Interviewer: The target is a thioredoxin family protein from Oligoflexus: MNEIQGSEAFQSKIIATGGSFLLDFWGPSCAPCIDLNRALEALENDYHGKLTFVKINADEEIDIATQYGIRGLPTLILIHKGKIVDRWIGVMAMATLKAKLDKALGALM

The starting binder is a nanobody: EVQLVESGGGLVQTGDSLRLSCAASGSVGSGDEVAWFRQAPGKQRELVARVTKDGSKDYADFAKVRFTISRDTAKQTVYLQMSSLRPEDTAVYYCAVTVGNASYWGQGTQVTVSS

This is the structural model for those sequences.
């Protein structure tokens, strides 16, 4: 799973591309984040070509986290064509995560 | 969802003491981890102190001697007692809790320490 570091990379790789991205806001001191990151890495290949998974360290990327109003970790934000489509806070079971992603992607069609 | 409101910040002089408070609106038990973080201008957010699930307290090196974290579970409140404040302690201070499957923090309270 790719990590974004810096506002310039975020703008050029995520916002300007026109694609669909799942932003995973996490932190090294966030124990629930470790479990979610493991689930996301297990699911990532199932969404190849449909949804790009990207992690953002909320303790390092203060400006990006502030832009998206991040006040809880982990937080997932679904971006499509540079706009927020959905968001979820907290670790969840892999089956629940997959169901949420599939529902959100279906709504984009 | 837990909502947190930090208070007690302000402008103080080098050497002063301050007590920060954090009110939690959700259920935060004695087994839930609580913490204080800070973010200085141009710097990343860093841990100041925490109370782990077993009640042990961890402090960043800069805080070990000068700061004390505590909590009153009955009042749903977390405290940070800061003493011997220095200009480098200037930051927005955030209260954080980990409850269930997520960690949350509030909007923060500004602490400014003048020389």

How does it sit?

Designer: Numbering each chain sequentially, the binder's CDR3 and adjoining W105 form backbone hydrogen bonds with target R71, L73 and V91. Framework residues F37, Q39, Q44 and R45 meet target S29, I62, E60 and D59, respectively. All structures and binding effects here are computed, not measured, and may be mistaken.

Interviewer: Binder N101 lies against target G90 and V91, hydrogen-bonding to the V91 backbone, while Y104 rests on target I89. What does N101D/Y104T do to binding?

Designer: Predicted binding weakens, and no reliable pose emerges. Losing the amide donor or the aromatic ring could be responsible.

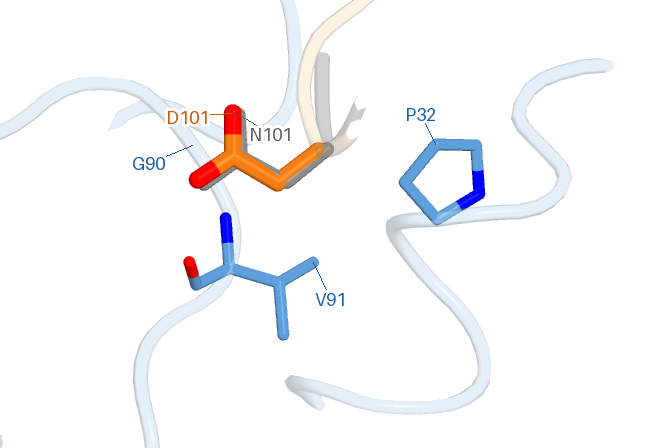
N101D near target P32, G90 and V91, with the old side chain gray, the new one orange and target residues blue. Here and below, any dashes link polar atoms that lie close in one sampled model; the discussion ignores those that don't recur across predictions.

Interviewer: Binder A102 grazes target P32, L73, P74, I89 and G90. Suppose we introduce A102L: is binding predicted to drop?

Designer: Yes, sharply. The placement becomes uncertain, leaving no contacts to explain why.

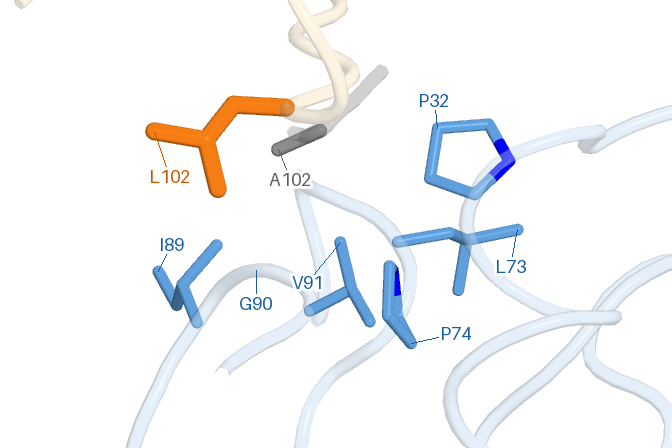
A102L overlaid on the earlier pose, near target L73, P74, I89 and G90.

Interviewer: Binder T98 leans on target P32, and Y104 on I89. Can I order T98V/Y104S without losing binding?

Designer: No, binding likely drops, and the pose is unresolved. Both side chains change character, so neither can be singled out.

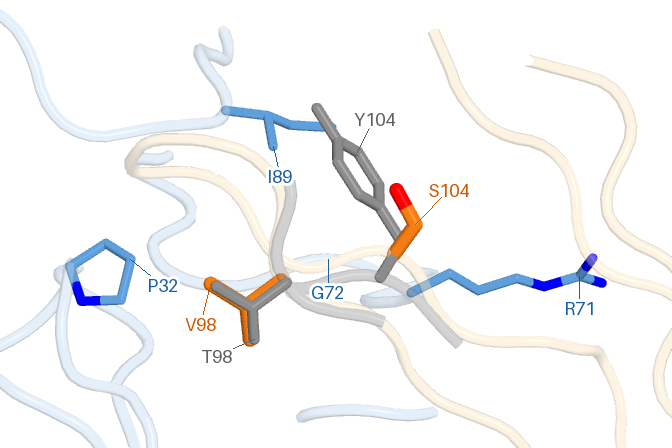
T98V/Y104S overlaid on the earlier pose, near target P32, R71, G72 and I89.

Interviewer: Binder R50 brushes target S29, and S103 bonds backbone to backbone with target L73. What is the expected effect of R50G/S103K?

Designer: It is expected to diminish binding, with no dependable pose. Lysine may be unwelcome beside L73, or glycine may loosen CDR2.

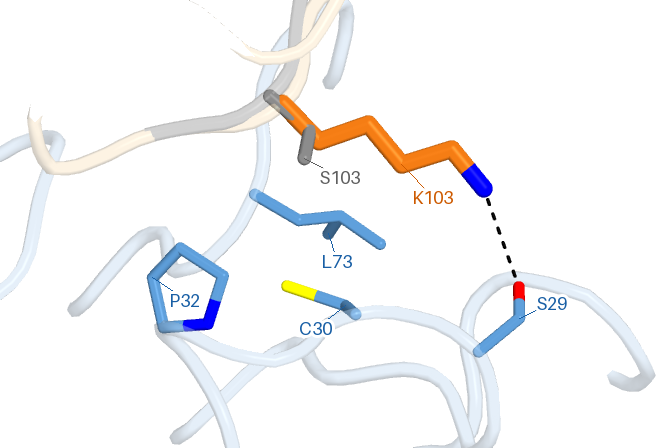
S103K near target S29, C30, P32 and L73.

Interviewer: Binder N101 and S103 hold the backbones of target V91 and L73. What follows from N101Y/S103M?

Designer: Predicted binding becomes much stronger, making this variant the reference. Y101 keeps the packing and the backbone-to-backbone bond, though asparagine's side-chain bond goes. M103 retains the L73 bond and reaches target C30. Flexible, nonpolar methionine plausibly suits that cysteine, but the pair shares the credit.

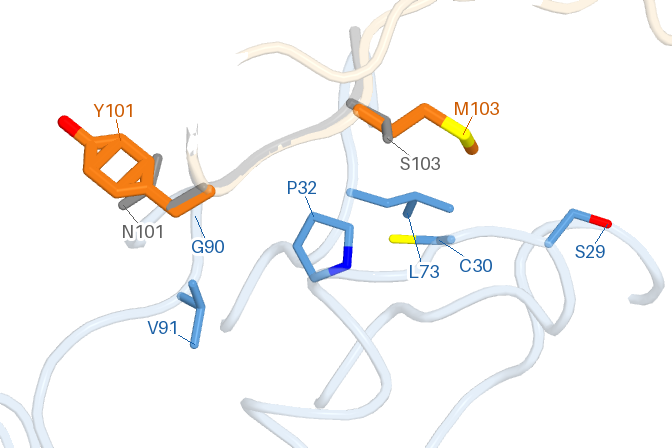
N101Y/S103M near target C30, L73, G90 and V91.

Interviewer: Binder A102 still skims the patch around target L73, and Y104 now only brushes R71, G72 and I89. With A102K/Y104K, is binding predicted to fall?

Designer: Yes, steeply, and no credible pose remains. Positive charges may be ill suited to a largely nonpolar patch bordered by R71.

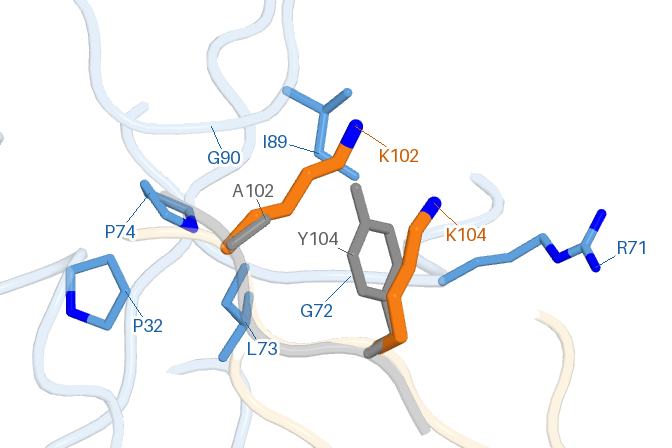
A102K/Y104K overlaid on the earlier pose, near target R71, L73 and I89.

Interviewer: Can I safely order Y104K alone, replacing that light contact with target R71, G72 and I89?

Designer: No, binding likely drops a long way, again without a settled pose. This lysine is enough by itself, perhaps through repulsion from R71.

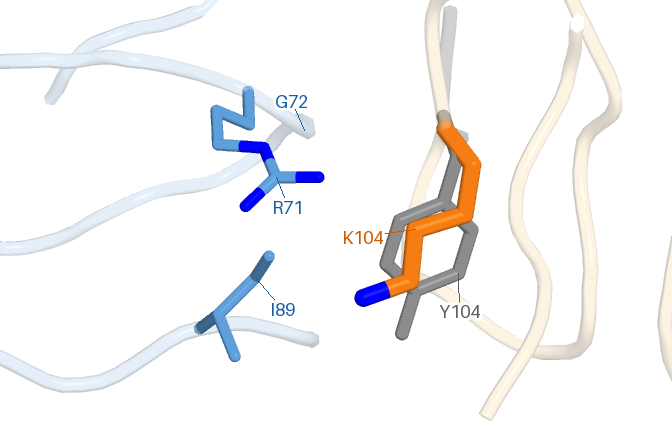
Y104K overlaid on the earlier pose, near target R71, G72 and I89.

Interviewer: Binder E33 grazes target S29, while Y101 covers G90 and V91 and bonds to the V91 backbone. What should I expect from E33N/Y101I?

Designer: Weaker predicted binding. N33 has no lasting target contact, while I101 keeps tyrosine's contacts. The small loss at S29 doesn't clearly explain the drop.

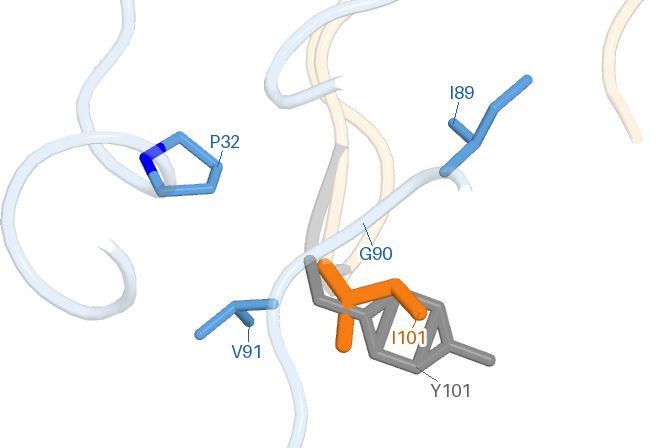
Y101I near target P32, I89, G90 and V91.

Interviewer: Binder M103 presses on target C30 and bonds to the L73 backbone. What consequence does M103V have?

Designer: Modelled binding becomes much weaker, and the pose is uncertain. Valine is nonpolar too, but short and branched, so it may not reach C30.

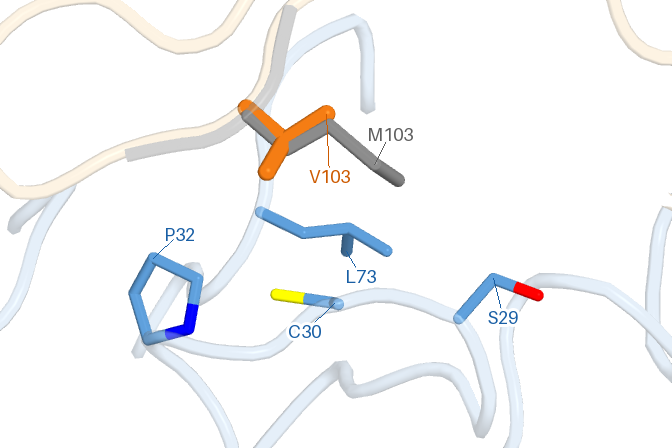
M103V near target S29, C30, P32 and L73.

Interviewer: Assume M103H instead, at that same contact with C30 and L73. Is binding predicted to drop?

Designer: Yes, heavily, with no trustworthy pose. A rigid, polar ring probably cannot settle where methionine does.

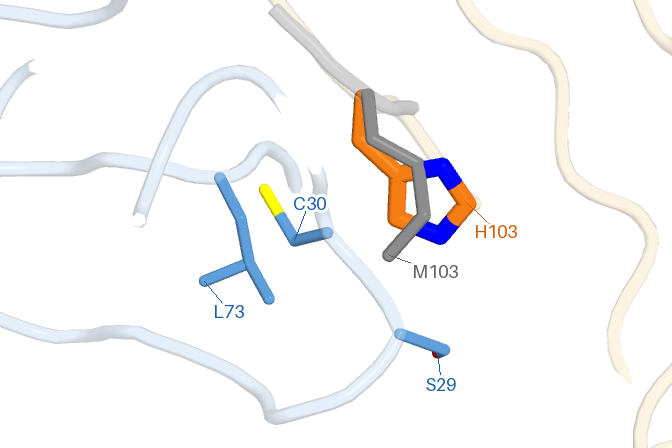
M103H near target S29, C30 and L73.

Interviewer: Could I order E33D/M103S and keep binding? It changes the binder's light touch on S29 and its packing on C30.

Designer: No, binding likely falls substantially. D33 makes no stable contact. S103 keeps the L73 bond but loses C30, and Y101 stops packing on V91. That fits a need for methionine's reach, though E33D may contribute.

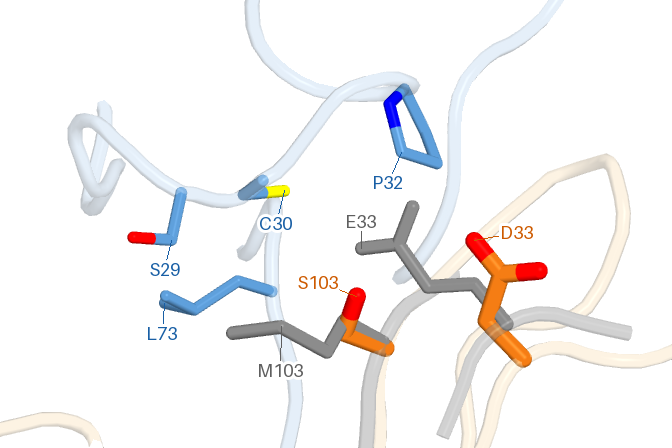
E33D/M103S near target S29, C30, P32 and L73.

Interviewer: Binder V99 has no persistent target contact. In brief, what is the expected effect of V99T?

Designer: It is expected to enhance binding, and becomes the reference. T99 just brushes target P32. Meanwhile, Y101 trades packing on V91 for packing on I89 and a hydrogen bond to its backbone. The benefit may be indirect, with the new hydroxyl adjusting the loop.

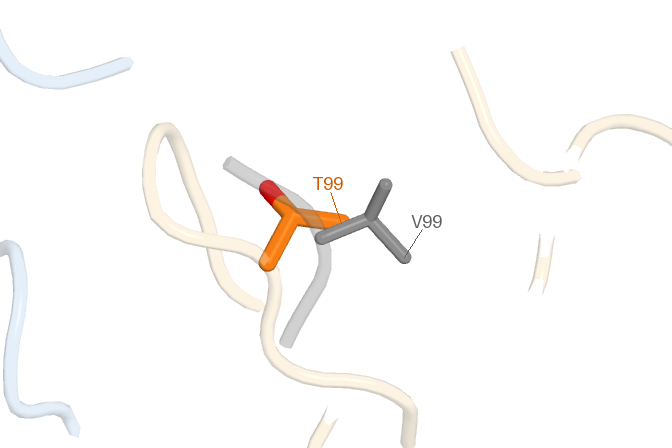
V99T, with no target residue close enough to be drawn.

Interviewer: Binder T98 sits against target P32. How does T98I affect binding?

Designer: Predicted binding is essentially unchanged, so T98 stays. Isoleucine only skims target S29, A31 and P32, apparently finding little use for its extra nonpolar bulk.

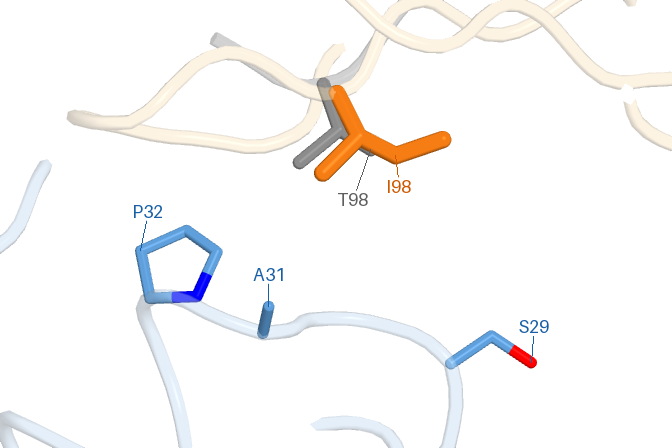
T98I near target S29, A31 and P32.

Interviewer: Binder Y101 now packs on target I89 and G90 and bonds to the I89 and V91 backbones. Would Y101I alone lower predicted binding?

Designer: No, it stays about level, and Y101 is retained. I101 keeps the V91 bond and packs there instead, while a salt bridge between binder R45 and target D59 disappears. The ring seems dispensable, which casts suspicion on E33N in the earlier pair, although the background differs.

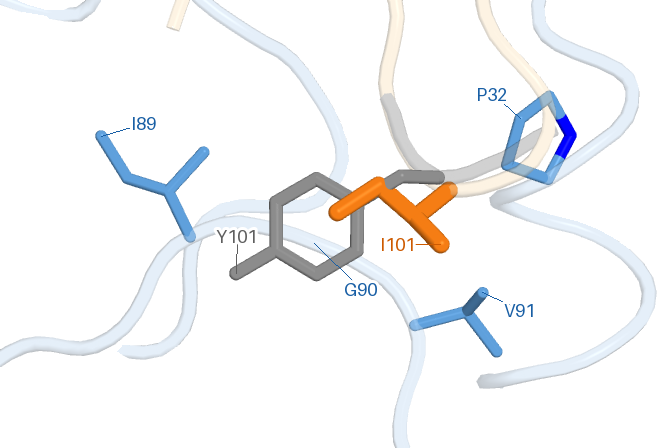
Y101I near target P32, I89, G90 and V91.

Interviewer: Binder A102 lightly touches target P32, L73, P74, I89 and G90, and Y104 rests on I89. Can I order A102L/Y104N without losing binding?

Designer: Yes, predicted binding improves, and this becomes the reference. L102 packs against target G72, L73, I89 and G90, while N104 only grazes R71 and G72. Y101 gives up its I89 and G90 contacts.

A102L alone fared badly in the starting design. Perhaps leucine needs the room freed by shrinking Y104, but positions 99, 101 and 103 also differ now, and neither substitution is isolated here.

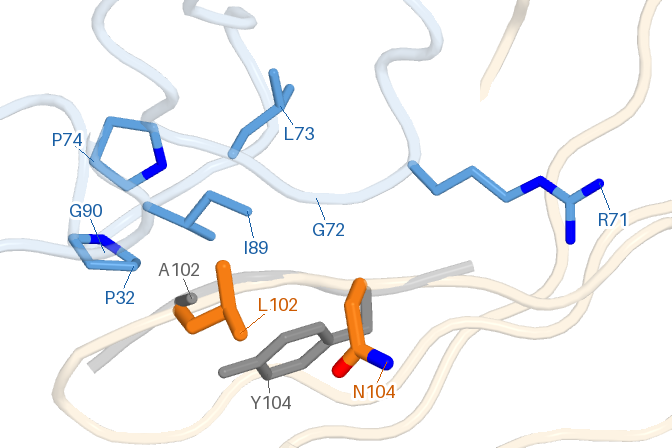
A102L/Y104N near target R71, G72, L73, I89 and G90.

Interviewer: Binder Y101 is left with its backbone bond to target V91. What is the expected effect of Y101H?

Designer: Little or none is predicted, so the reference stands. H101 preserves the bond and packs on V91. A main-chain bond can presumably survive several different side chains.

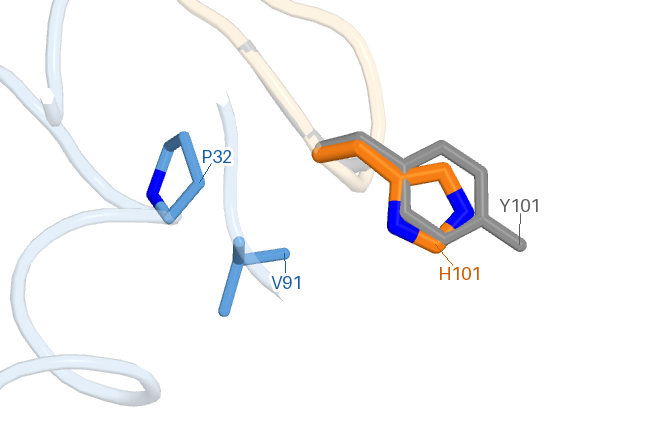
Y101H near target P32 and V91.

Interviewer: Which design comes out best overall?

Designer: The one carrying V99T/N101Y/A102L/S103M/Y104N, with a confidently modelled interface and far stronger predicted binding than the start: EVQLVESGGGLVQTGDSLRLSCAASGSVGSGDEVAWFRQAPGKQRELVARVTKDGSKDYADFAKVRFTISRDTAKQTVYLQMSSLRPEDTAVYYCAVTTGYLMNWGQGTQVTVSS

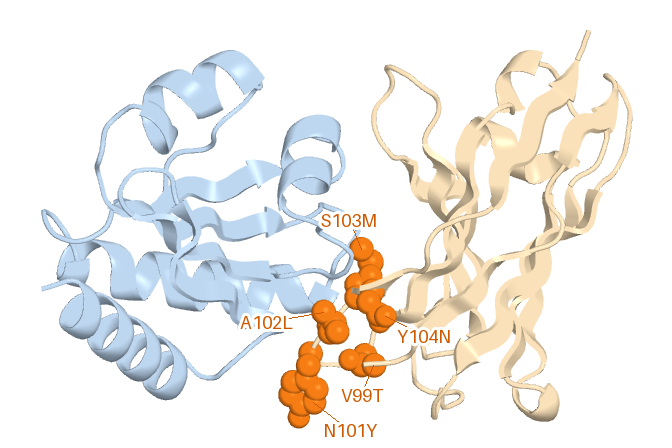
The final complex, with the target pale blue, the binder pale orange and side chains that differ from the start as orange spheres.

Interviewer: What does this target want from a binder?

Designer: The predictions favor backbone bonds from binder positions 101, 103 and 105 to target V91, L73 and R71, supported by nonpolar packing. Methionine suits 103, reaching target C30, and W105 lies along target I70 through L73. Leucine at 102 covers the L73 and I89 patch, but is favored only in the later design with N104. Threonine is preferred over valine at 99. Position 101 tolerates tyrosine, isoleucine or histidine in the backgrounds tried, and 98 takes threonine or isoleucine. The framework contacts around target S29 and D59 to I62 persist, though their side chains go untested.

The predictions argue against lysine at 104 and against valine or histidine at 103. Serine at 103, lysine at 102 or 103, and replacing E33 also look unfavorable, but that evidence comes only from paired substitutions.